# Mutating an antibody Fv against a Gfa-like protein

The target is a Gfa-like protein from Myxococcota.

Target sequence (residues unprefixed): MIAGGCLCGAVRYELRGASTSVTYCHCSMCRRWHGHLGAYAAVDRADFVLTEQRCLKWYVSSPTVRRGFCAECGSSLFFDQADLPKIAFCVGTLDEPTNLQSKAHIFVASKGDYYAVADDGLLRFDDSP

Starting Fv (heavy H: and light L:, each numbered sequentially): VH: QVQLQESGPGLVAPSQSLSITCTVSGFSLTSHSVNWVRQPPGKGLEWLGMIYSKGYTAYNSALKSRLSISKDNSKSQVFLKMNSLHTDDTARYYCARIGNWSLAYWGQGTTLTVSS VL: DIVLTQSPASLSASVGETVTITCRASGNIQNVLAWYQQKQGKSPQLLVYYASNLEDGVPSRFSGSGSGTQYSLKINSLQPDDFGSYYCQHINQLPYTFGGGTKLEIK

Co-folded model of the target and the binder:
Amino acid sequence: MIAGGCLCGAVRYELRGASTSVTYCHCSMCRRWHGHLGAYAAVDRADFVLTEQRCLKWYVSSPTVRRGFCAECGSSLFFDQADLPKIAFCVGTLDEPTNLQSKAHIFVASKGDYYAVADDGLLRFDDSP
Amino acid sequence: QVQLQESGPGLVAPSQSLSITCTVSGFSLTSHSVNWVRQPPGKGLEWLGMIYSKGYTAYNSALKSRLSISKDNSKSQVFLKMNSLHTDDTARYYCARIGNWSLAYWGQGTTLTVSS
Amino acid sequence: DIVLTQSPASLSASVGETVTITCRASGNIQNVLAWYQQKQGKSPQLLVYYASNLEDGVPSRFSGSGSGTQYSLKINSLQPDDFGSYYCQHINQLPYTFGGGTKLEIK
């Protein structure tokens, strides 16, 4: 259906089902992981298929969360929380066209001090919805 | 303290239905999933299924037609129901919660005997 | 479904010995492999998570290793309290599955 991957191609994936809308996460962990806010969508785990995983590596960031990245080029790719039925992916790693729509900003109370959130009409949550 | 405690009927006749309750404390069912595992006497562990915080369920494919997992968030209770019991369903039944990318927290288990 | 094959199925050893139990997965489980100890009549107790991390309170004589499809649990200098059953398990993908178990008995 929709495919994506890291900058160098050593990690590739396919989404074989419906994605959620795009959510922007402003929390401090996302900012440290991405060098700015993160843009995520998610699919049911059954619809997520790794097609190339040669350089896929996981950083376990909490007791239930791991973050997937390419060990060769450094691209941030996946957010995986064991306690959820969906896996999240960084939408910037999708091949275009994505046909996805933005819906919300989360953890806005934790945003960095160096930027403003645009008046874009999206939902805003100080923490999670 | 994360705690899980199973309670069930103990003895049930074949062809009847099972209902086992897992009562949890030290965490909220609105933020964590709960898993069910069983162990027949002298045998290994078998994952039965789980319920996610949002209410979605997943089941062991071999048992899916007979299993139902539900919960009551306000009572901190998760329910395992199994229909059409066989003597092979005799086992110790556990509820467990994920932590550290594994089943880190287990109840003490409750024994179900399926016998005439 | 991922099948986890444990070996050996049973093992006899003396206090002070070092033993290794293996777990082979039928597909890549990306290090999401746990080891449990189960004493007779008790619930399983987590020893090792994510292939190689010791759960809090587990003695350092236990260690886990491996990646991809091959994993091991090593117990150095066995103590009397270490005898019992050991299981590997993964939660990398649904359904979650356990290995068949290894019974570690005192020689």

All structures and binding effects here are computed predictions, not measurements.

## 1. CDR-H3 and CDR-L3

Problem: What does H:Asn100→Ser/L:Tyr96→Arg do?

Solution: It ranks lower than the parent. H:Asn100 makes a backbone-to-backbone hydrogen bond with target Pro63, while L:Tyr96 grazes Ala82. The mutant cannot be placed confidently, so their replacements' contacts are unknown.

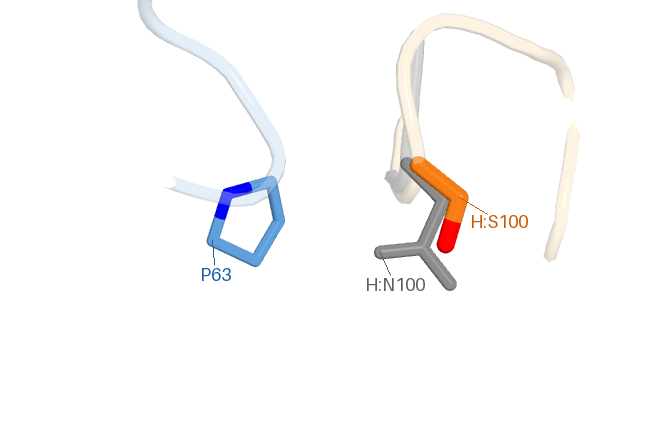
H:Asn100→Ser beside Pro63, with the old side chain gray, the new one orange and the target blue. Here and below, any dashes link polar atoms that lie close in one sampled model; the text counts only contacts that most of the models share.

## 2. CDR-L1 and CDR-L3

Problem: How does L:Gln30→Asn/L:Gln93→Phe fare?

Solution: This mutant is expected to be a stronger binder and becomes the parent. L:Asn30 trades glutamine's hydrogen bonds to target Gln53 and Trp58 for packing against Trp58. Previously without a steady contact, L:93 now rests on Leu50, plausibly burying greasy surface. L:Asn92 also gains a backbone hydrogen bond to Arg66.

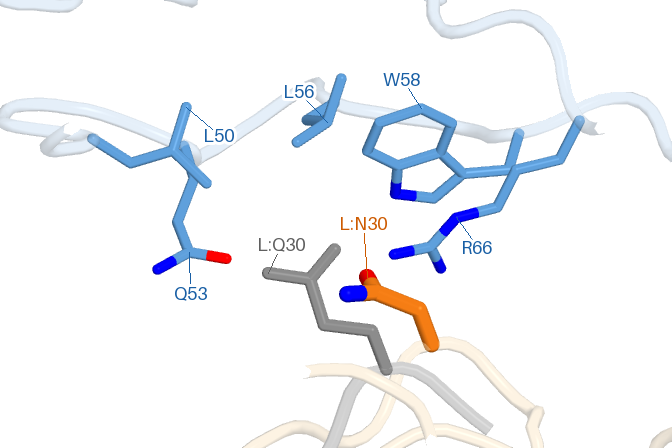
L:Gln30→Asn near Gln53 and Trp58.

## 3. CDR-H3 and CDR-L3

Problem: What follows from H:Trp101→Met/L:Tyr96→His?

Solution: Binding is predicted to diminish sharply. H:Trp101 lies against target Val60, Thr64, Val65, Arg66, Asp80 and Ala82, and its backbone bonds to Pro63. No reliable pose remains. Methionine probably cannot replace that broad ring, though losing L:Tyr96 beside Ala82 may contribute.

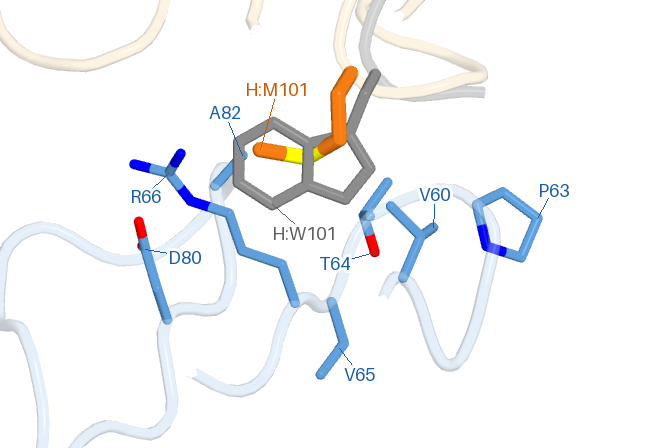
H:Trp101→Met among Val60, Pro63, Arg66 and Ala82.

## 4. CDR-H2 and CDR-H3

Problem: How does H:Tyr52→Arg/H:Gly99→Asn compare?

Solution: It ranks far lower, and its pose is uncertain. The tyrosine packs against target Asp83, Leu84 and Pro85, a partly nonpolar surface that may suit arginine poorly. Asparagine could also strain the loop where H:Gly99 skims Pro63.

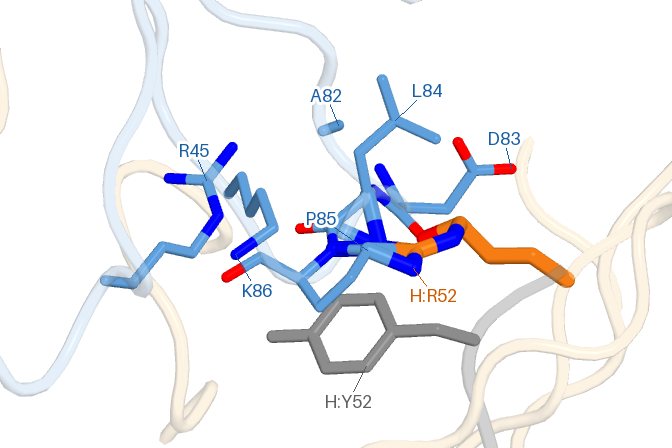
H:Tyr52→Arg beside Asp83, Leu84 and Pro85.

## 5. CDR-H1 and CDR-H2

Problem: What is the effect of H:His32→Asn/H:Ser53→Tyr?

Solution: Expect a much weaker binder. Both original residues meet target Asp83: the histidine packs against it and the serine hydrogen-bonds to its backbone. Tyrosine may crowd this spot, but the model finds no dependable pose.

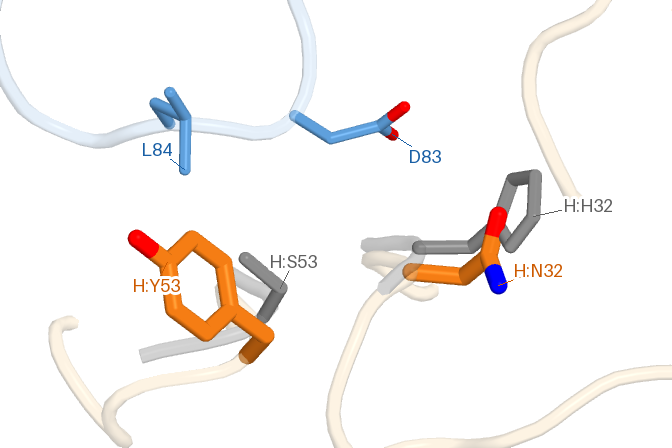
H:Ser53→Tyr/H:His32→Asn overlaid on the parent's pose, near Asp83 and Leu84.

## 6. CDR-H2 and CDR-L1

Problem: Where does H:Tyr52→Phe/L:Val32→Ala land?

Solution: The pair is expected to enhance affinity and is carried forward. Without the hydroxyl, H:Phe52 keeps target Asp83, Leu84 and Pro85 and adds Arg45, suggesting that the ring is what matters. L:32 only brushes Arg66 either way, and L:Asn30 gains a hydrogen bond to Gln53. Either mutation could be responsible.

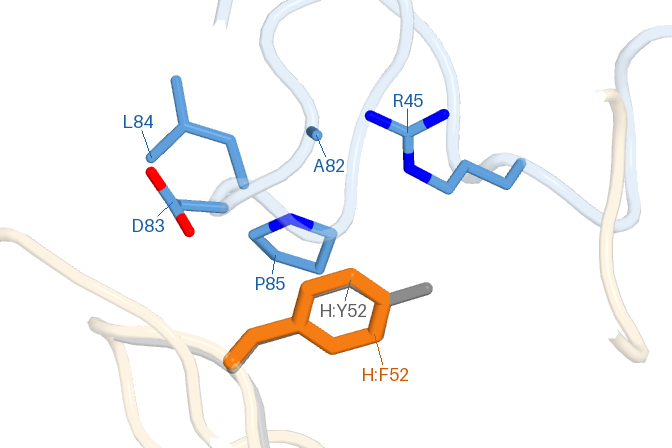
H:Tyr52→Phe with Arg45, Asp83, Leu84 and Pro85.

## 7. CDR-H2 and CDR-H3

Problem: What happens with H:Ser53→Tyr/H:Asn100→Leu?

Solution: The mutant ranks far below the parent. H:Tyr53 leans on target Leu84 instead of bonding to Asp83, and H:Leu100 swaps the Pro63 hydrogen bond for packing. H:His32 and H:Ser33 stop packing on Asp83, and H:Phe52 leaves Arg45. A new contact between L:Phe93 and Ile87 apparently cannot compensate.

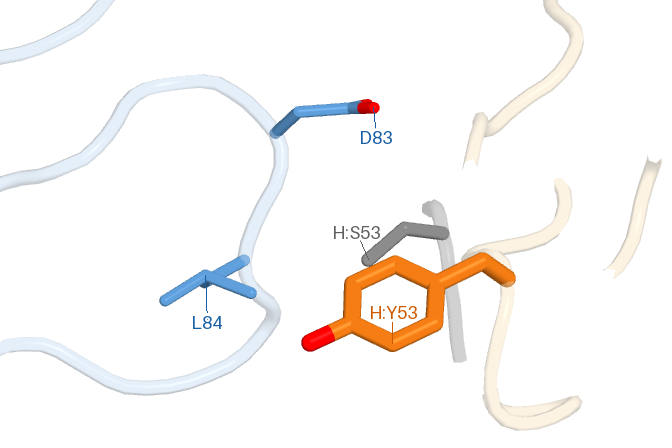
H:Ser53→Tyr next to Asp83 and Leu84.

## 8. CDR-H2 and CDR-H3

Problem: And H:Ser53→Arg/H:Asn100→Tyr?

Solution: Affinity is expected to fall steeply. Both positions again exchange hydrogen bonds for packing, on target Leu84 and Pro63 respectively. L:Phe93 reaches Ile87, but H:His32, H:Phe52 and H:Lys54 each lose a contact. Bulky side chains may push these backbones out of bonding range.

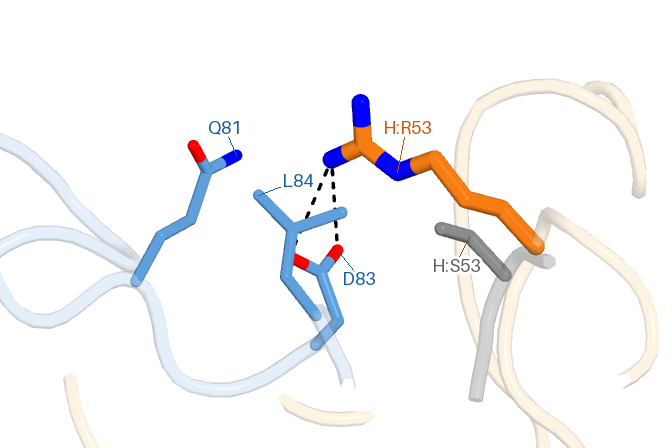
H:Ser53→Arg near Gln81, Asp83 and Leu84.

## 9. CDR-H2 and CDR-H3

Problem: What comes of H:Phe52→Val/H:Trp101→Tyr?

Solution: A far weaker binder is predicted, with no trustworthy pose. Both side chains shrink, one over target Arg45 and Asp83 to Pro85, the other over the patch around Arg66. Lost packing is a likely cause.

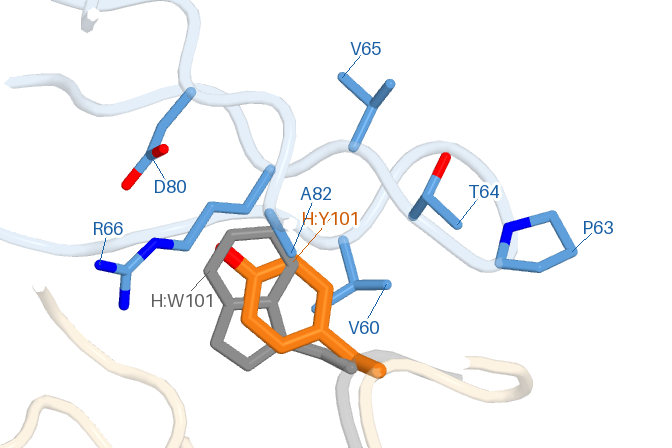
H:Trp101→Tyr among Val60, Thr64, Arg66 and Asp80.

## 10. CDR-H2

Problem: How does H:Ser53→Thr/H:Tyr56→Met rank?

Solution: About level with the parent, which stays. Threonine loses one hydrogen bond to target Asp83 but keeps the backbone-to-backbone one and adds packing, so it seems small enough. Methionine covers Pro85 as tyrosine does, while H:Lys54 slips off Leu84.

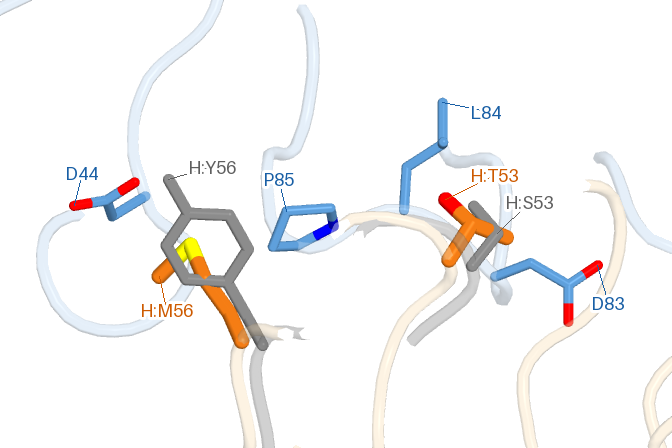
H:Ser53→Thr/H:Tyr56→Met beside Asp83, Leu84 and Pro85.

## 11. CDR-H2 and CDR-L2

Problem: What does H:Phe52→His/L:Tyr50→Gly do?

Solution: It is expected to reduce affinity greatly, and its placement is unresolved. Glycine removes a side chain that packs on target Trp58 and Val60 and hydrogen-bonds to Arg66. Histidine, smaller and more polar than phenylalanine, may also suit Leu84 and Pro85 less well.

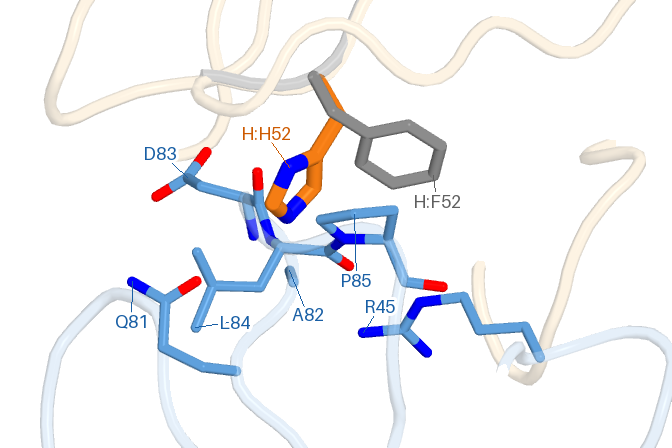
H:Phe52→His overlaid on the parent's pose, near Arg45, Asp83 and Pro85.

## 12. CDR-L1 and CDR-L3

Problem: How about L:Asn28→Arg/L:Phe93→Tyr?

Solution: This ranks much lower. L:Arg28 packs on target Gln53, which asparagine hardly reaches, but L:Asn30 loses its bond there and H:Phe52 leaves Arg45. Whereas L:Phe93 sits against Phe48 and Leu50, tyrosine only grazes Leu50, perhaps because its hydroxyl fits this hydrophobic patch poorly.

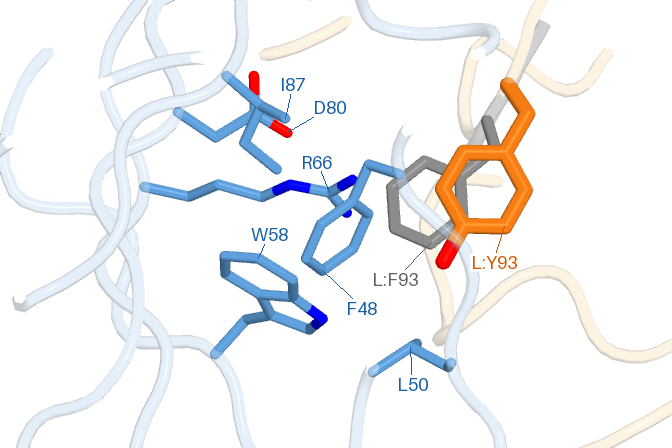
L:Phe93→Tyr near Phe48, Leu50 and Ile87.

## 13. CDR-H1 and CDR-L3

Problem: What results from H:Ser31→Tyr/L:Phe93→Leu?

Solution: The mutations are predicted to diminish binding. H:31 stays marginal to target Asp83. Leucine loses Phe48 and merely skims Leu50 and Arg66, hinting that hydrophobicity needs a ring's reach here. H:His32 also loses Asp83, and H:Trp101 loses Val60.

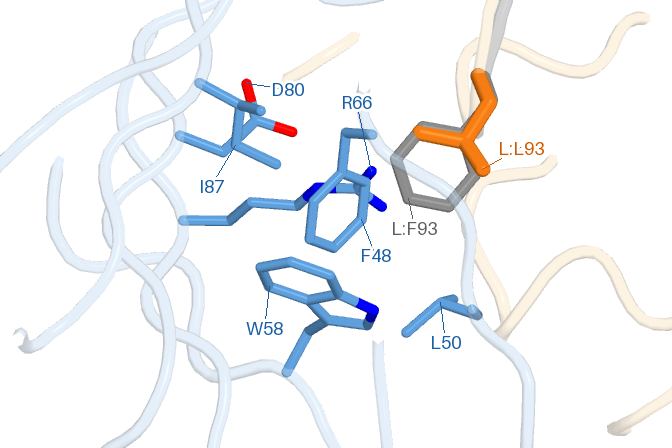
L:Phe93→Leu near Phe48, Leu50 and Arg66.

## 14. CDR-H2 and CDR-H3

Problem: What is the effect of H:Tyr56→Glu/H:Ala104→Gly?

Solution: The pair is predicted to boost binding, making this the new parent. Glutamate packs on target Pro85 just as tyrosine does, and H:104 has no steady target contact before or after. The contacts do not explain the gain.

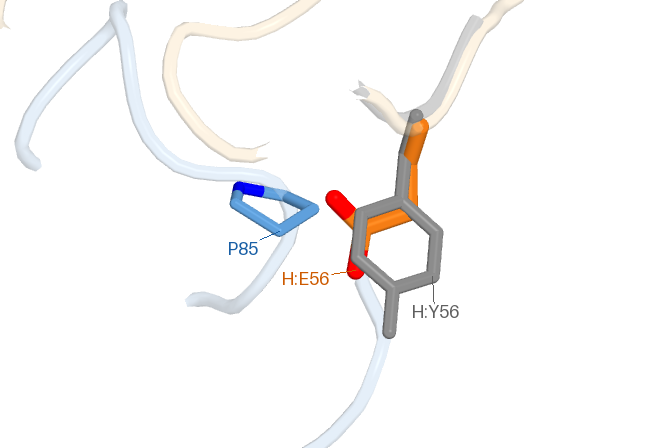
H:Tyr56→Glu beside Pro85.

## 15. CDR-H1 and CDR-L3

Problem: How does H:Ser33→Arg/L:Leu94→Ile fare?

Solution: It is expected to be a much weaker binder, without a settled pose. H:Ser33 holds target Asp83 through backbone and side-chain hydrogen bonds, whereas L:Leu94 hardly meets Arg45. Despite its complementary charge, arginine is probably too long for the serine's place.

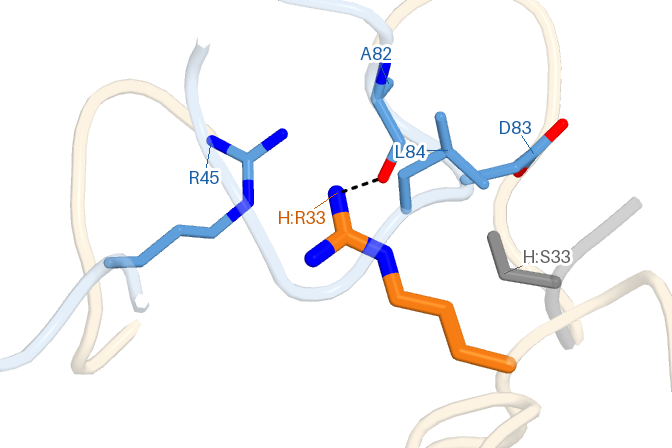
H:Ser33→Arg near Arg45, Ala82 and Asp83.

## 16. CDR-H2

Problem: Where does H:Ser53→Asp/H:Glu56→Tyr land?

Solution: It ranks far lower. H:Asp53 loses the hydrogen bonds to target Asp83, possibly through charge repulsion, while the restored tyrosine still meets Pro85. L:Tyr50 gains packing on Arg66, but H:Phe52 leaves Arg45 and H:Lys54 leaves Leu84 and Pro85.

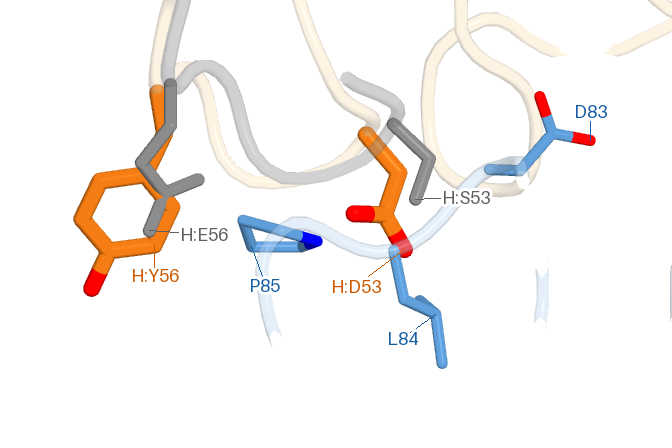
H:Ser53→Asp/H:Glu56→Tyr beside Asp83, Leu84 and Pro85.

## What this target wants

Mutant 14 is the overall best, ranking far above the start with a confidently predicted interface. It carries H:Tyr52→Phe/H:Tyr56→Glu/H:Ala104→Gly and L:Gln30→Asn/L:Val32→Ala/L:Gln93→Phe.

Final sequence: VH: QVQLQESGPGLVAPSQSLSITCTVSGFSLTSHSVNWVRQPPGKGLEWLGMIFSKGETAYNSALKSRLSISKDNSKSQVFLKMNSLHTDDTARYYCARIGNWSLGYWGQGTTLTVSS VL: DIVLTQSPASLSASVGETVTITCRASGNINNALAWYQQKQGKSPQLLVYYASNLEDGVPSRFSGSGSGTQYSLKINSLQPDDFGSYYCQHINFLPYTFGGGTKLEIK

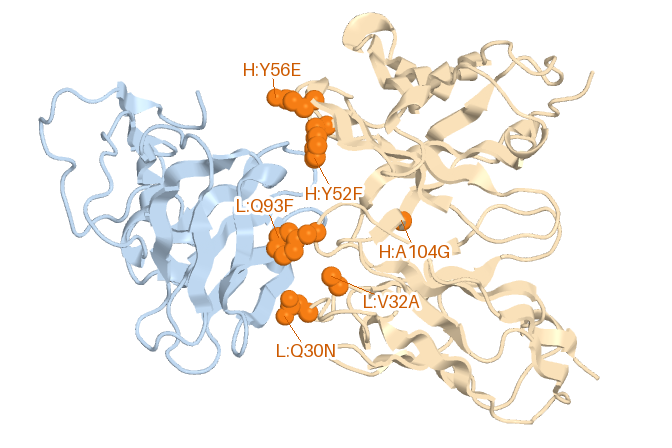
The final complex, with the target pale blue, the binder pale orange and the changed side chains as orange spheres.

Because mutations come in pairs, single-position preferences are inferences. The predictions favor four aromatic anchors: H:Trp101 on the target patch around Arg66, H:Phe52 on Arg45 and Asp83 to Pro85, L:Tyr50 on Trp58, Val60 and Arg66, and L:Phe93 on Phe48 and Leu50.

They also favor small hydrogen-bonding residues around target Asp83: serine at H:33 and serine or threonine at H:53, with H:His32 packed alongside. H:Asn100 bonds to Pro63, L:Asn92 bonds to Arg66, and L:Asn30 packs on Trp58. H:56 is more permissive, with glutamate in the top design.

The predictions argue against shrinking the anchors, adding polarity at H:52 or L:93, and putting bulk or charge at H:33 or H:53.